Mutations in a minibinder against a Rhodococcus SDR family oxidoreductase

Target, an SDR family oxidoreductase from Rhodococcus: MNPVHDSTIFVVGGDHGLGLLIAHRLVKLGAQRIGLIGCDVKQGEIAARGLFESASGIWALSGAGNLSSNDDAGRVVAELAASLGDADILINCLPGDNAVTDVVLKSMRALGHGTVVHVGGTCESDSGGVRVRWVAVDEDLVVANEVLARLEHN

Starting binder: MLLIFDLYPDEKEFLENFDKIVDAIARVAKKYNIEKDDEDAAELLKRFQKLNEKVKNGEAGVKANILIQAVDQVVNMMIRSKDIEDELKKVLKN

Modelled complex:
């Protein structure tokens, strides 16, 4: 069974740049449920449509809000989860921790399940043992393979 | 690709008719047996119905942009032939 196929994946910063490239790579690896989280409604909608069009059977939805606001981050996460389910994997492509990461980590800890991958820097904040290294912009495959390794290693 | 915003270009009108749109999609899915031998389609349609239940119950401030995205993707997942596409265009226009 492909664990990426069976997981709900949220990508913070997934509406553009490296985050969107990682999302496309995950779709190639069999992802069926992807939530993109960003700050721009239209940019997110375009990105999600591109993912949906790139594979059959995928549900790719986008939410947008003020990601430094706990209330707004909570709203965006709840709206995507209502459609896609609670996140099994969170990929954070924005620098450092943010309100979305805090909301999703709290949910994962309550469920006793989940994986967080921080991209583009060193992060030591995850109690689940997730480690994220900054990778070059053109190395989306390395990040996607690390996500797969974390899922399989569990 | 069939976009629901081409049929419901006013967000307020879309939201007011969301339950009707979901019901129409469910009728077409049943008519063409979309879920048969397709666990991914069955799961997606199940989640779509749960989303509608949340909207009807007033749970979470689900914004129109997410609902539009959800409808567009469910509809286009269902388009497996010209016949289904034509029927979806017909039933969703009203």
């Amino acid at each position: 069974m492909n664990p990426v196929h069976d997981s709900t994946i949220f990508v913070v910063g997934g509406d553009h740049g490296l985050g969107l490239l990682i999302a496309h790579r995950l779709v190639k690896l069999g992802a069926q449920r992807i939530g993109l989280i960003g700050c721009d409604v239209k940019q997110g909608e375009i990105a999600a449509r591109g993912l949906f069009e790139s594979a059959s059977g995928i549900w790719a939805l986008s939410g947008a809000g003020n990601l430094s606001s706990n209330d707004d981050a909570g709203r965006v996460v709840a709206e995507l989860a209502a459609s896609l389910g609670d996140a099994d994997i969170l990929i954070n492509c924005l620098p450092g921790d943010n309100a979305v990461t805090d909301v999703v980590l709290k949910s994962m800890r309550a469920l006793g399940h989940g994986t967080v991958v921080h991209v583009g820097g060193t992060c030591e904040s995850d109690s689940g043992g997730v480690r994220v290294r900054w990778v070059a912009v053109d190395e989306d495959l390395v990040v996607a393979n690390e996500v797969l390794a974390r899922l399989e290693h569990n | 690709m069939l976009l629901i915003f081409d049929l419901y270009p006013d967000e307020k009108e879309f939201l007011e008719n969301f339950d009707k749109i979901v019901d129409a999609i469910a009728r077409v899915a049943k008519k063409y047996n979309i879920e048969k031998d397709d666990e991914d389609a069955a799961e997606l349609l199940k989640r779509f119905q749960k989303l509608n239940e949340k909207v009807k119950n007033g749970e979470a401030g689900v914004k129109a942009n997410i609902l539009i995205q959800a409808v567009d993707q469910v509809v286009n997942m269902m388009i497996r032939s010209k016949d289904i596409e034509d029927e979806l265009k017909k039933v969703l226009k009203n």

All structures and binding changes here are computed predictions, not laboratory measurements.

1. Problem: With the starting binder as parent, what does Q73F in helix 3 do? Solution: The mutant is predicted to bind far worse and is dropped. Binder Q73 lies against target F52 and W59 and hydrogen-bonds to the backbone of target A60. Phenylalanine cannot make that bond, which may be why the mutant has no reliable docking position.

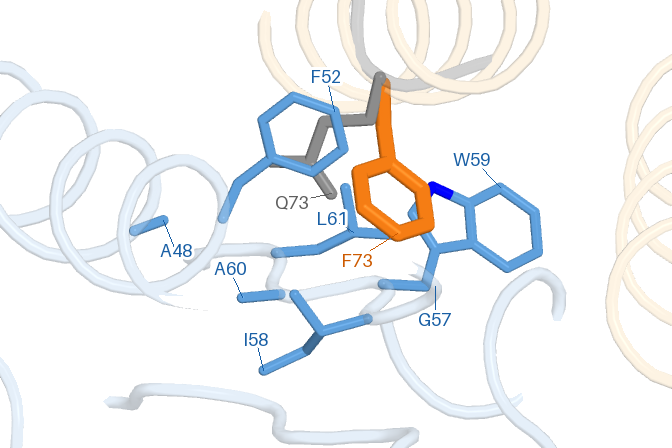
Q73F on the parent's pose, with the old side chain gray, the new one orange, and target residues including F52, W59 and A60 blue. In every panel, a dashed line is a polar contact in that particular model; the description keeps to bonds found in a majority of the models.

2. Problem: How does the loop mutation G61E fare together with Q73R? Solution: The pair is predicted to be beneficial, and this mutant becomes the parent. Binder R73 keeps glutamine's contacts and adds a salt bridge to target E45, despite lying near the positive target R49. Binder D72 now pairs with that R49, and binder V74 meets target W59. Position 61 only grazes target E79 before and after, so arginine seems the likelier contributor, though neither mutation is tested alone.

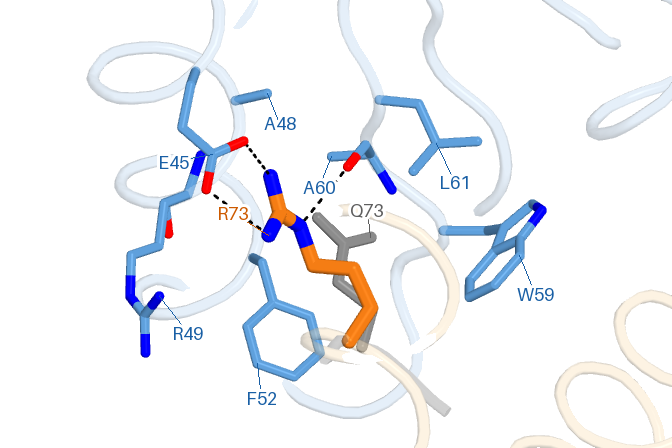
Q73R among target E45, R49, F52, W59 and A60.

3. Problem: What follows from L51P in helix 2? Solution: It is predicted to be severely damaging, so the parent stays. Binder L51 rests on target A82 and S83, whereas the mutant cannot be placed with confidence. Proline lacks both leucine's reach and a backbone NH, so it probably disturbs the contact and the helix together.

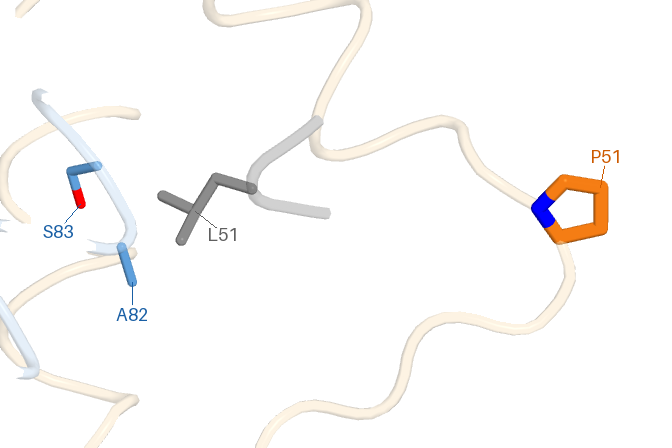
L51P on the parent's pose, beside target A82 and S83.

4. Problem: What is the effect of the loop mutations F5E and E61Q? Solution: Together they are predicted to be neutral, and neither is kept. Binder F5 has no lasting contact, while E5 forms a salt bridge with target R49. Binder D72 loses its own bridge to that arginine, so one pairing may simply replace another. Position 61 still only brushes target E79.

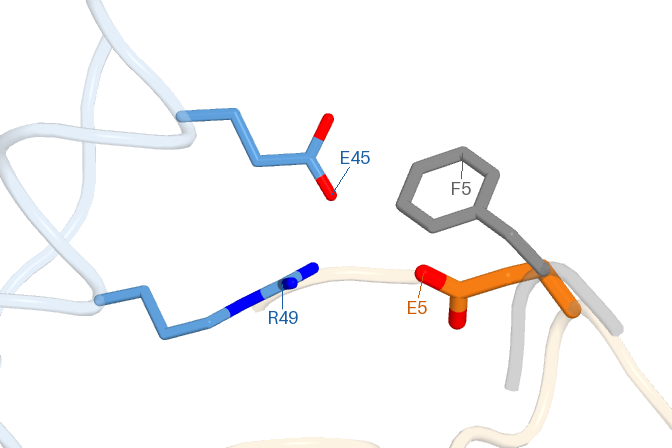
F5E with target E45 and R49.

5. Problem: How does F48L in helix 2 compare with the parent? Solution: It is far superior by the score and becomes the new parent. Binder F48 makes no steady target contact, and L48 hardly reaches target W59. Elsewhere, binder V62 and M77 gain contacts with target E79 and G57 respectively, while binder R47 and D72 lose polar links. Direct contact does not explain so large a gain; leucine may let the helices settle differently.

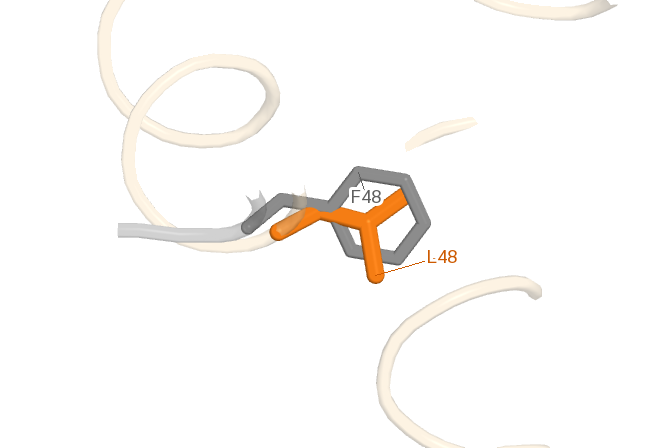
F48L, with no target residue close enough to be drawn.

6. Problem: What happens with R73Y in helix 3? Solution: Predicted binding is much weaker, and R73 stays. Arginine bridges to target E45 and bonds to the backbone of target A60, while the tyrosine mutant yields no trustworthy complex. Taken with Q73F, this suggests that the site needs a flexible hydrogen-bond donor and accommodates rings poorly.

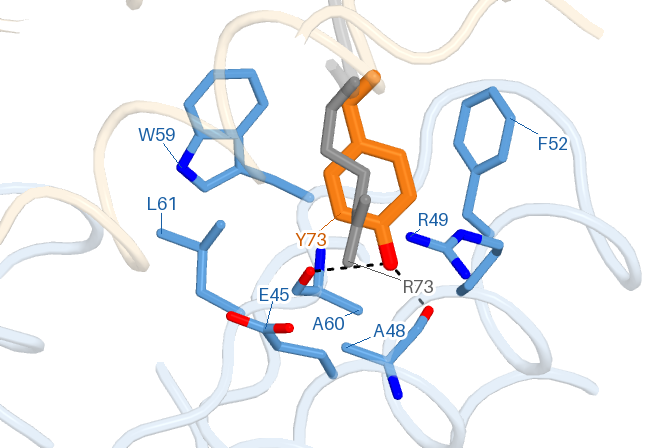
R73Y among target E45, F52, W59 and A60.

7. Problem: What comes of combining L44I in helix 2 with A70M in helix 3? Solution: The mutant is far inferior by the score and is set aside. Binder L44 and A70 both lie against target W59, and their replacement leaves the binding mode uncertain. Branching near the backbone at 44 or extra bulk at 70 could spoil the fit, but the effects cannot be separated.

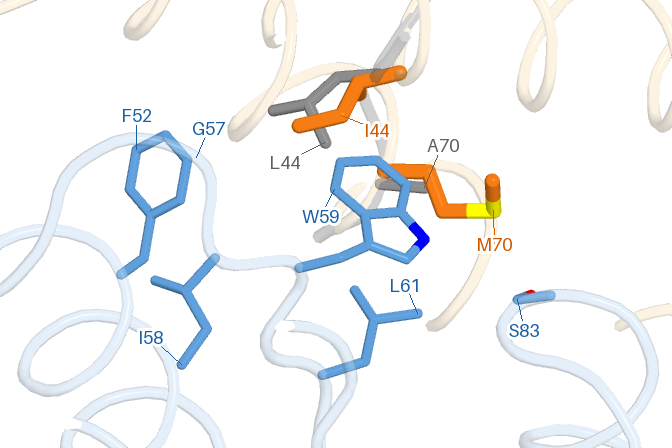
L44I and A70M near target G57, W59 and L61.

8. Problem: How does I66Q in helix 3 fare? Solution: It is predicted to be strongly deleterious and is discarded. Binder I66 nestles against target E79 and L80, and no dependable arrangement emerges with glutamine. A polar amide is probably a poor substitute for hydrocarbon beside the target's leucine.

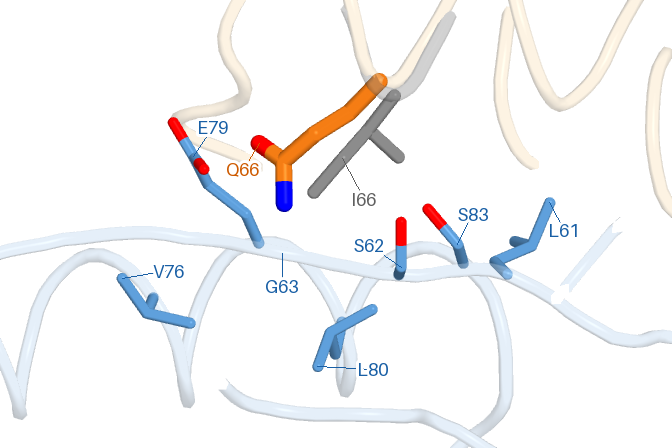
I66Q on the parent's pose, near target L61, E79 and L80.

9. Problem: What does K54V in helix 2 do? Solution: The mutant is predicted to bind worse, so K54 stays. Lysine hydrogen-bonds to the backbone of target A82, which valine merely skims, and binder M77 also loses contact with target G57. The loss plausibly reflects a short side chain with no donor group.

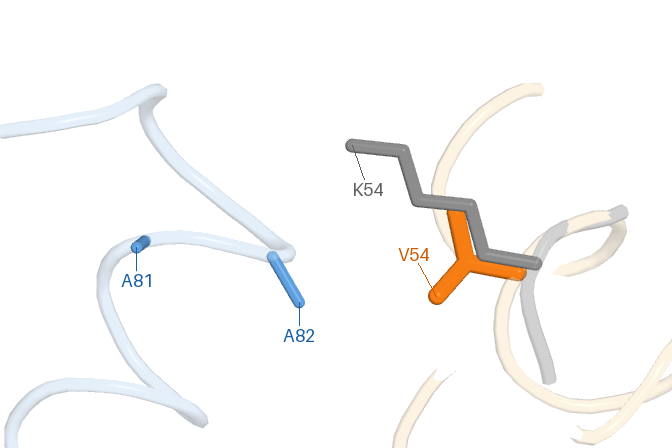
K54V beside target A81 and A82.

10. Problem: What results from R47Q in helix 2 with the loop mutation V62I? Solution: The pair is predicted to be highly damaging and is not kept. Binder R47 leans on target R33 and W59, while Q47 retains only W59. Binder I62 touches target E79 more lightly than valine does, and binder I66 loses target L80. Lost packing may outweigh any relief of repulsion between the arginines, though neither mutation can be blamed alone.

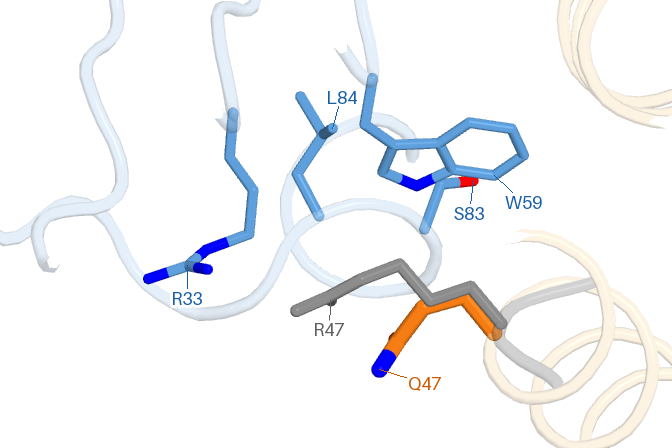
R47Q with target R33, W59, S83 and L84.

11. Problem: How does the loop mutation A60W compare? Solution: By the score it is far inferior, and the parent stands. Binder A60 scarcely meets target A82, while tryptophan presses against target E79 and A82. However, binder L51, V62 and I66 lose their respective contacts with target S83, E79 and L80. The large ring appears to gain its place by displacing its neighbors.

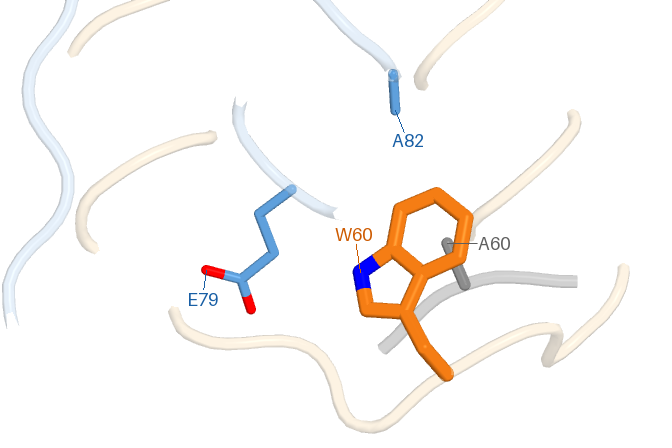
A60W near target E79 and A82, with the parent laid onto the mutant's pose.

12. Problem: What is the effect of Q69G in helix 3? Solution: The mutant is predicted to bind far more weakly and is dropped. Binder Q69 lies along target E45, L61 and S62, hydrogen-bonding to that serine's backbone and side chain. With glycine there is no convincing docked structure, probably because these interactions vanish and the helix becomes more flexible.

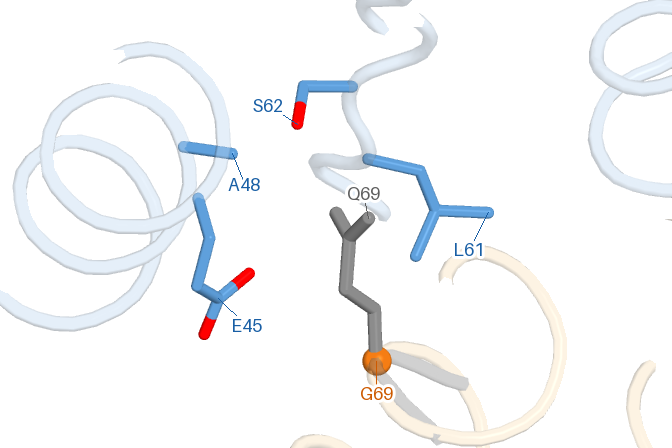
Q69G on the parent's pose, with target E45, L61 and S62.

13. Problem: What do Q69S and A70Y in helix 3 do together? Solution: They are predicted to be very deleterious, and neither is carried forward. In the parent, Q69 bonds to target S62 and A70 sits against target W59; the mutant's placement is unresolved. Serine may be too short, tyrosine too large, or both.

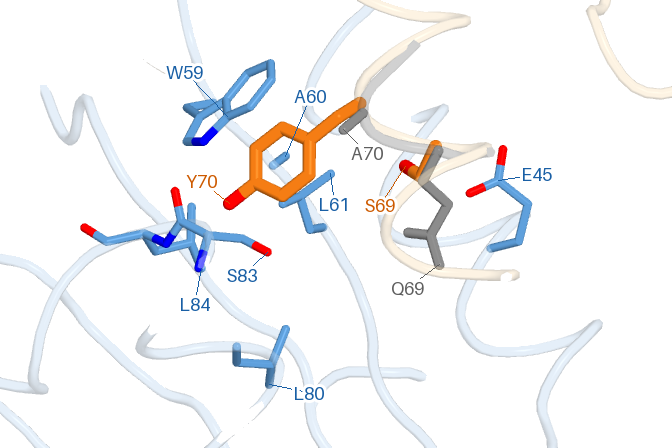
Q69S and A70Y on the parent's pose, near target E45, W59 and L61.

14. Problem: What follows from L48I in helix 2? Solution: Predicted binding is far worse, so L48 remains. Isoleucine loses leucine's faint touch on target W59. Binder M1 leaves target E53, while binder D72 regains its bridge to target R49. These small shifts do not explain the drop. Since leucine also outranks phenylalanine, its exact shape may matter for packing within the binder.

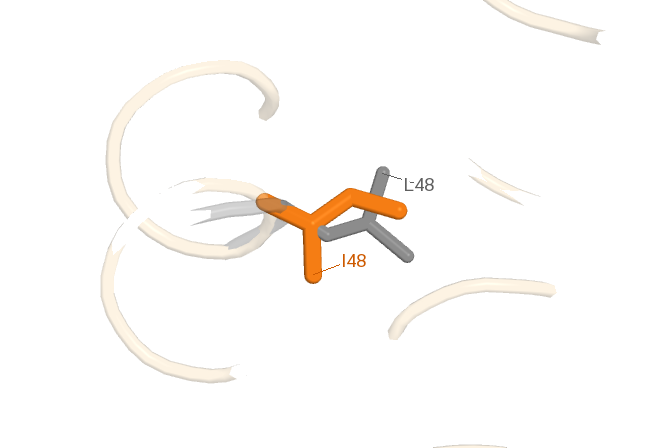
L48I, with no target residue near enough to show.

15. Problem: How does M77Q in helix 3 fare? Solution: It is predicted to bind much more tightly and becomes the parent. Binder M77 rests against target F52, S56 and G57. Glutamine keeps the contact with F52 and hydrogen-bonds to S56 and the G57 backbone. An amide of similar length apparently satisfies polar groups on this target loop that methionine only covers.

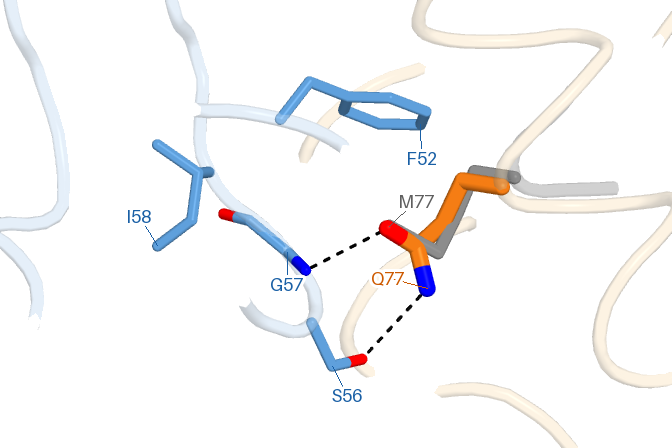
M77Q with target F52, S56 and G57.

16. Problem: What happens with D40H in helix 2? Solution: It is predicted to be tolerated without clear benefit, so the parent is unchanged. Aspartate and histidine both hydrogen-bond to target S56 and contact target G57, suggesting that polarity matters more here than negative charge.

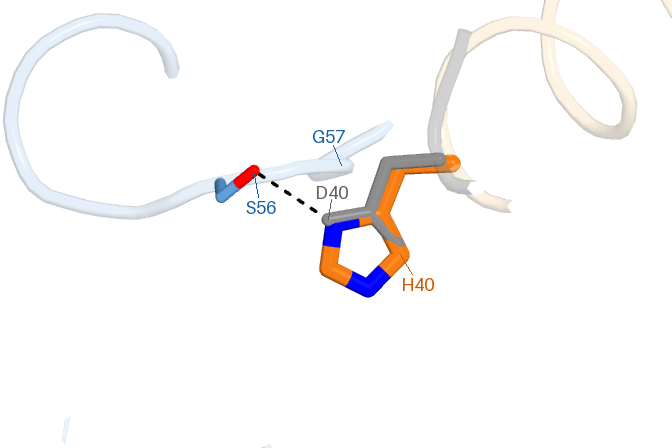
D40H beside target S56 and G57.

17. Problem: What does the loop mutation K63G do? Solution: The predicted effect is neutral, and K63 is retained. Glycine gives up lysine's packing against target R75 and E79 but removes a positive charge near that arginine, and these effects may cancel. The hydrogen bond to target E79 survives because it comes from the binder's backbone.

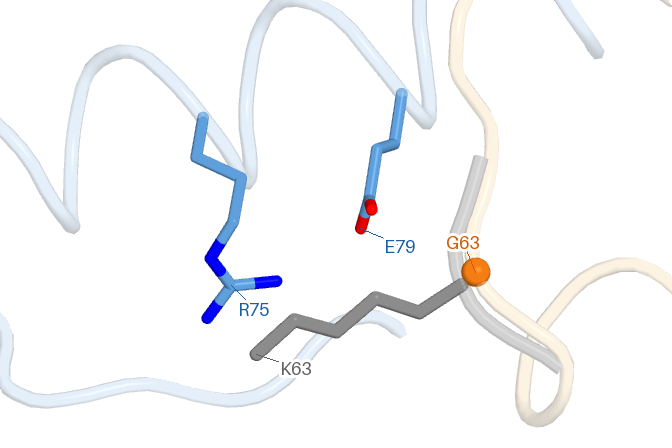
K63G with target R75 and E79.

The best design overall is mutant 15, which carries F48L, G61E, Q73R and M77Q and is predicted to bind far better than the start.

Final binder: MLLIFDLYPDEKEFLENFDKIVDAIARVAKKYNIEKDDEDAAELLKRLQKLNEKVKNGEAEVKANILIQAVDRVVNQMIRSKDIEDELKKVLKN

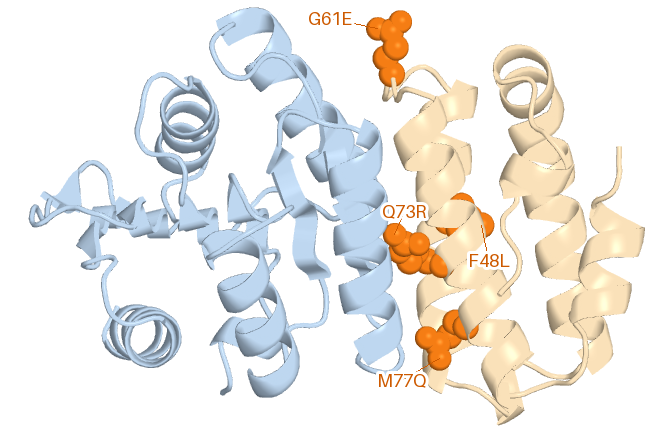
The final complex, with the target pale blue, the binder pale orange and side chains that differ from the start as orange spheres.

The predictions favor a binder that packs around target F52 and W59 while hydrogen-bonding to the nearby backbone. Helix 3 does this with long polar side chains: binder Q69 reaches target S62, binder R73 reaches target A60, and binder Q77 reaches target S56 and G57. Along the target helix spanning E79 to S83, they favor hydrophobic binder residues L51 and I66 and a donor such as K54. Leucine is preferred at binder position 48, while positions 40 and 63 show some freedom.

The predictions argue against aromatic rings at binder position 73, proline at 51, glycine at 69, glutamine at 66 and tryptophan at 60. They also support keeping binder L44, R47, V62 and a small residue at 70, although that evidence comes only from paired mutations.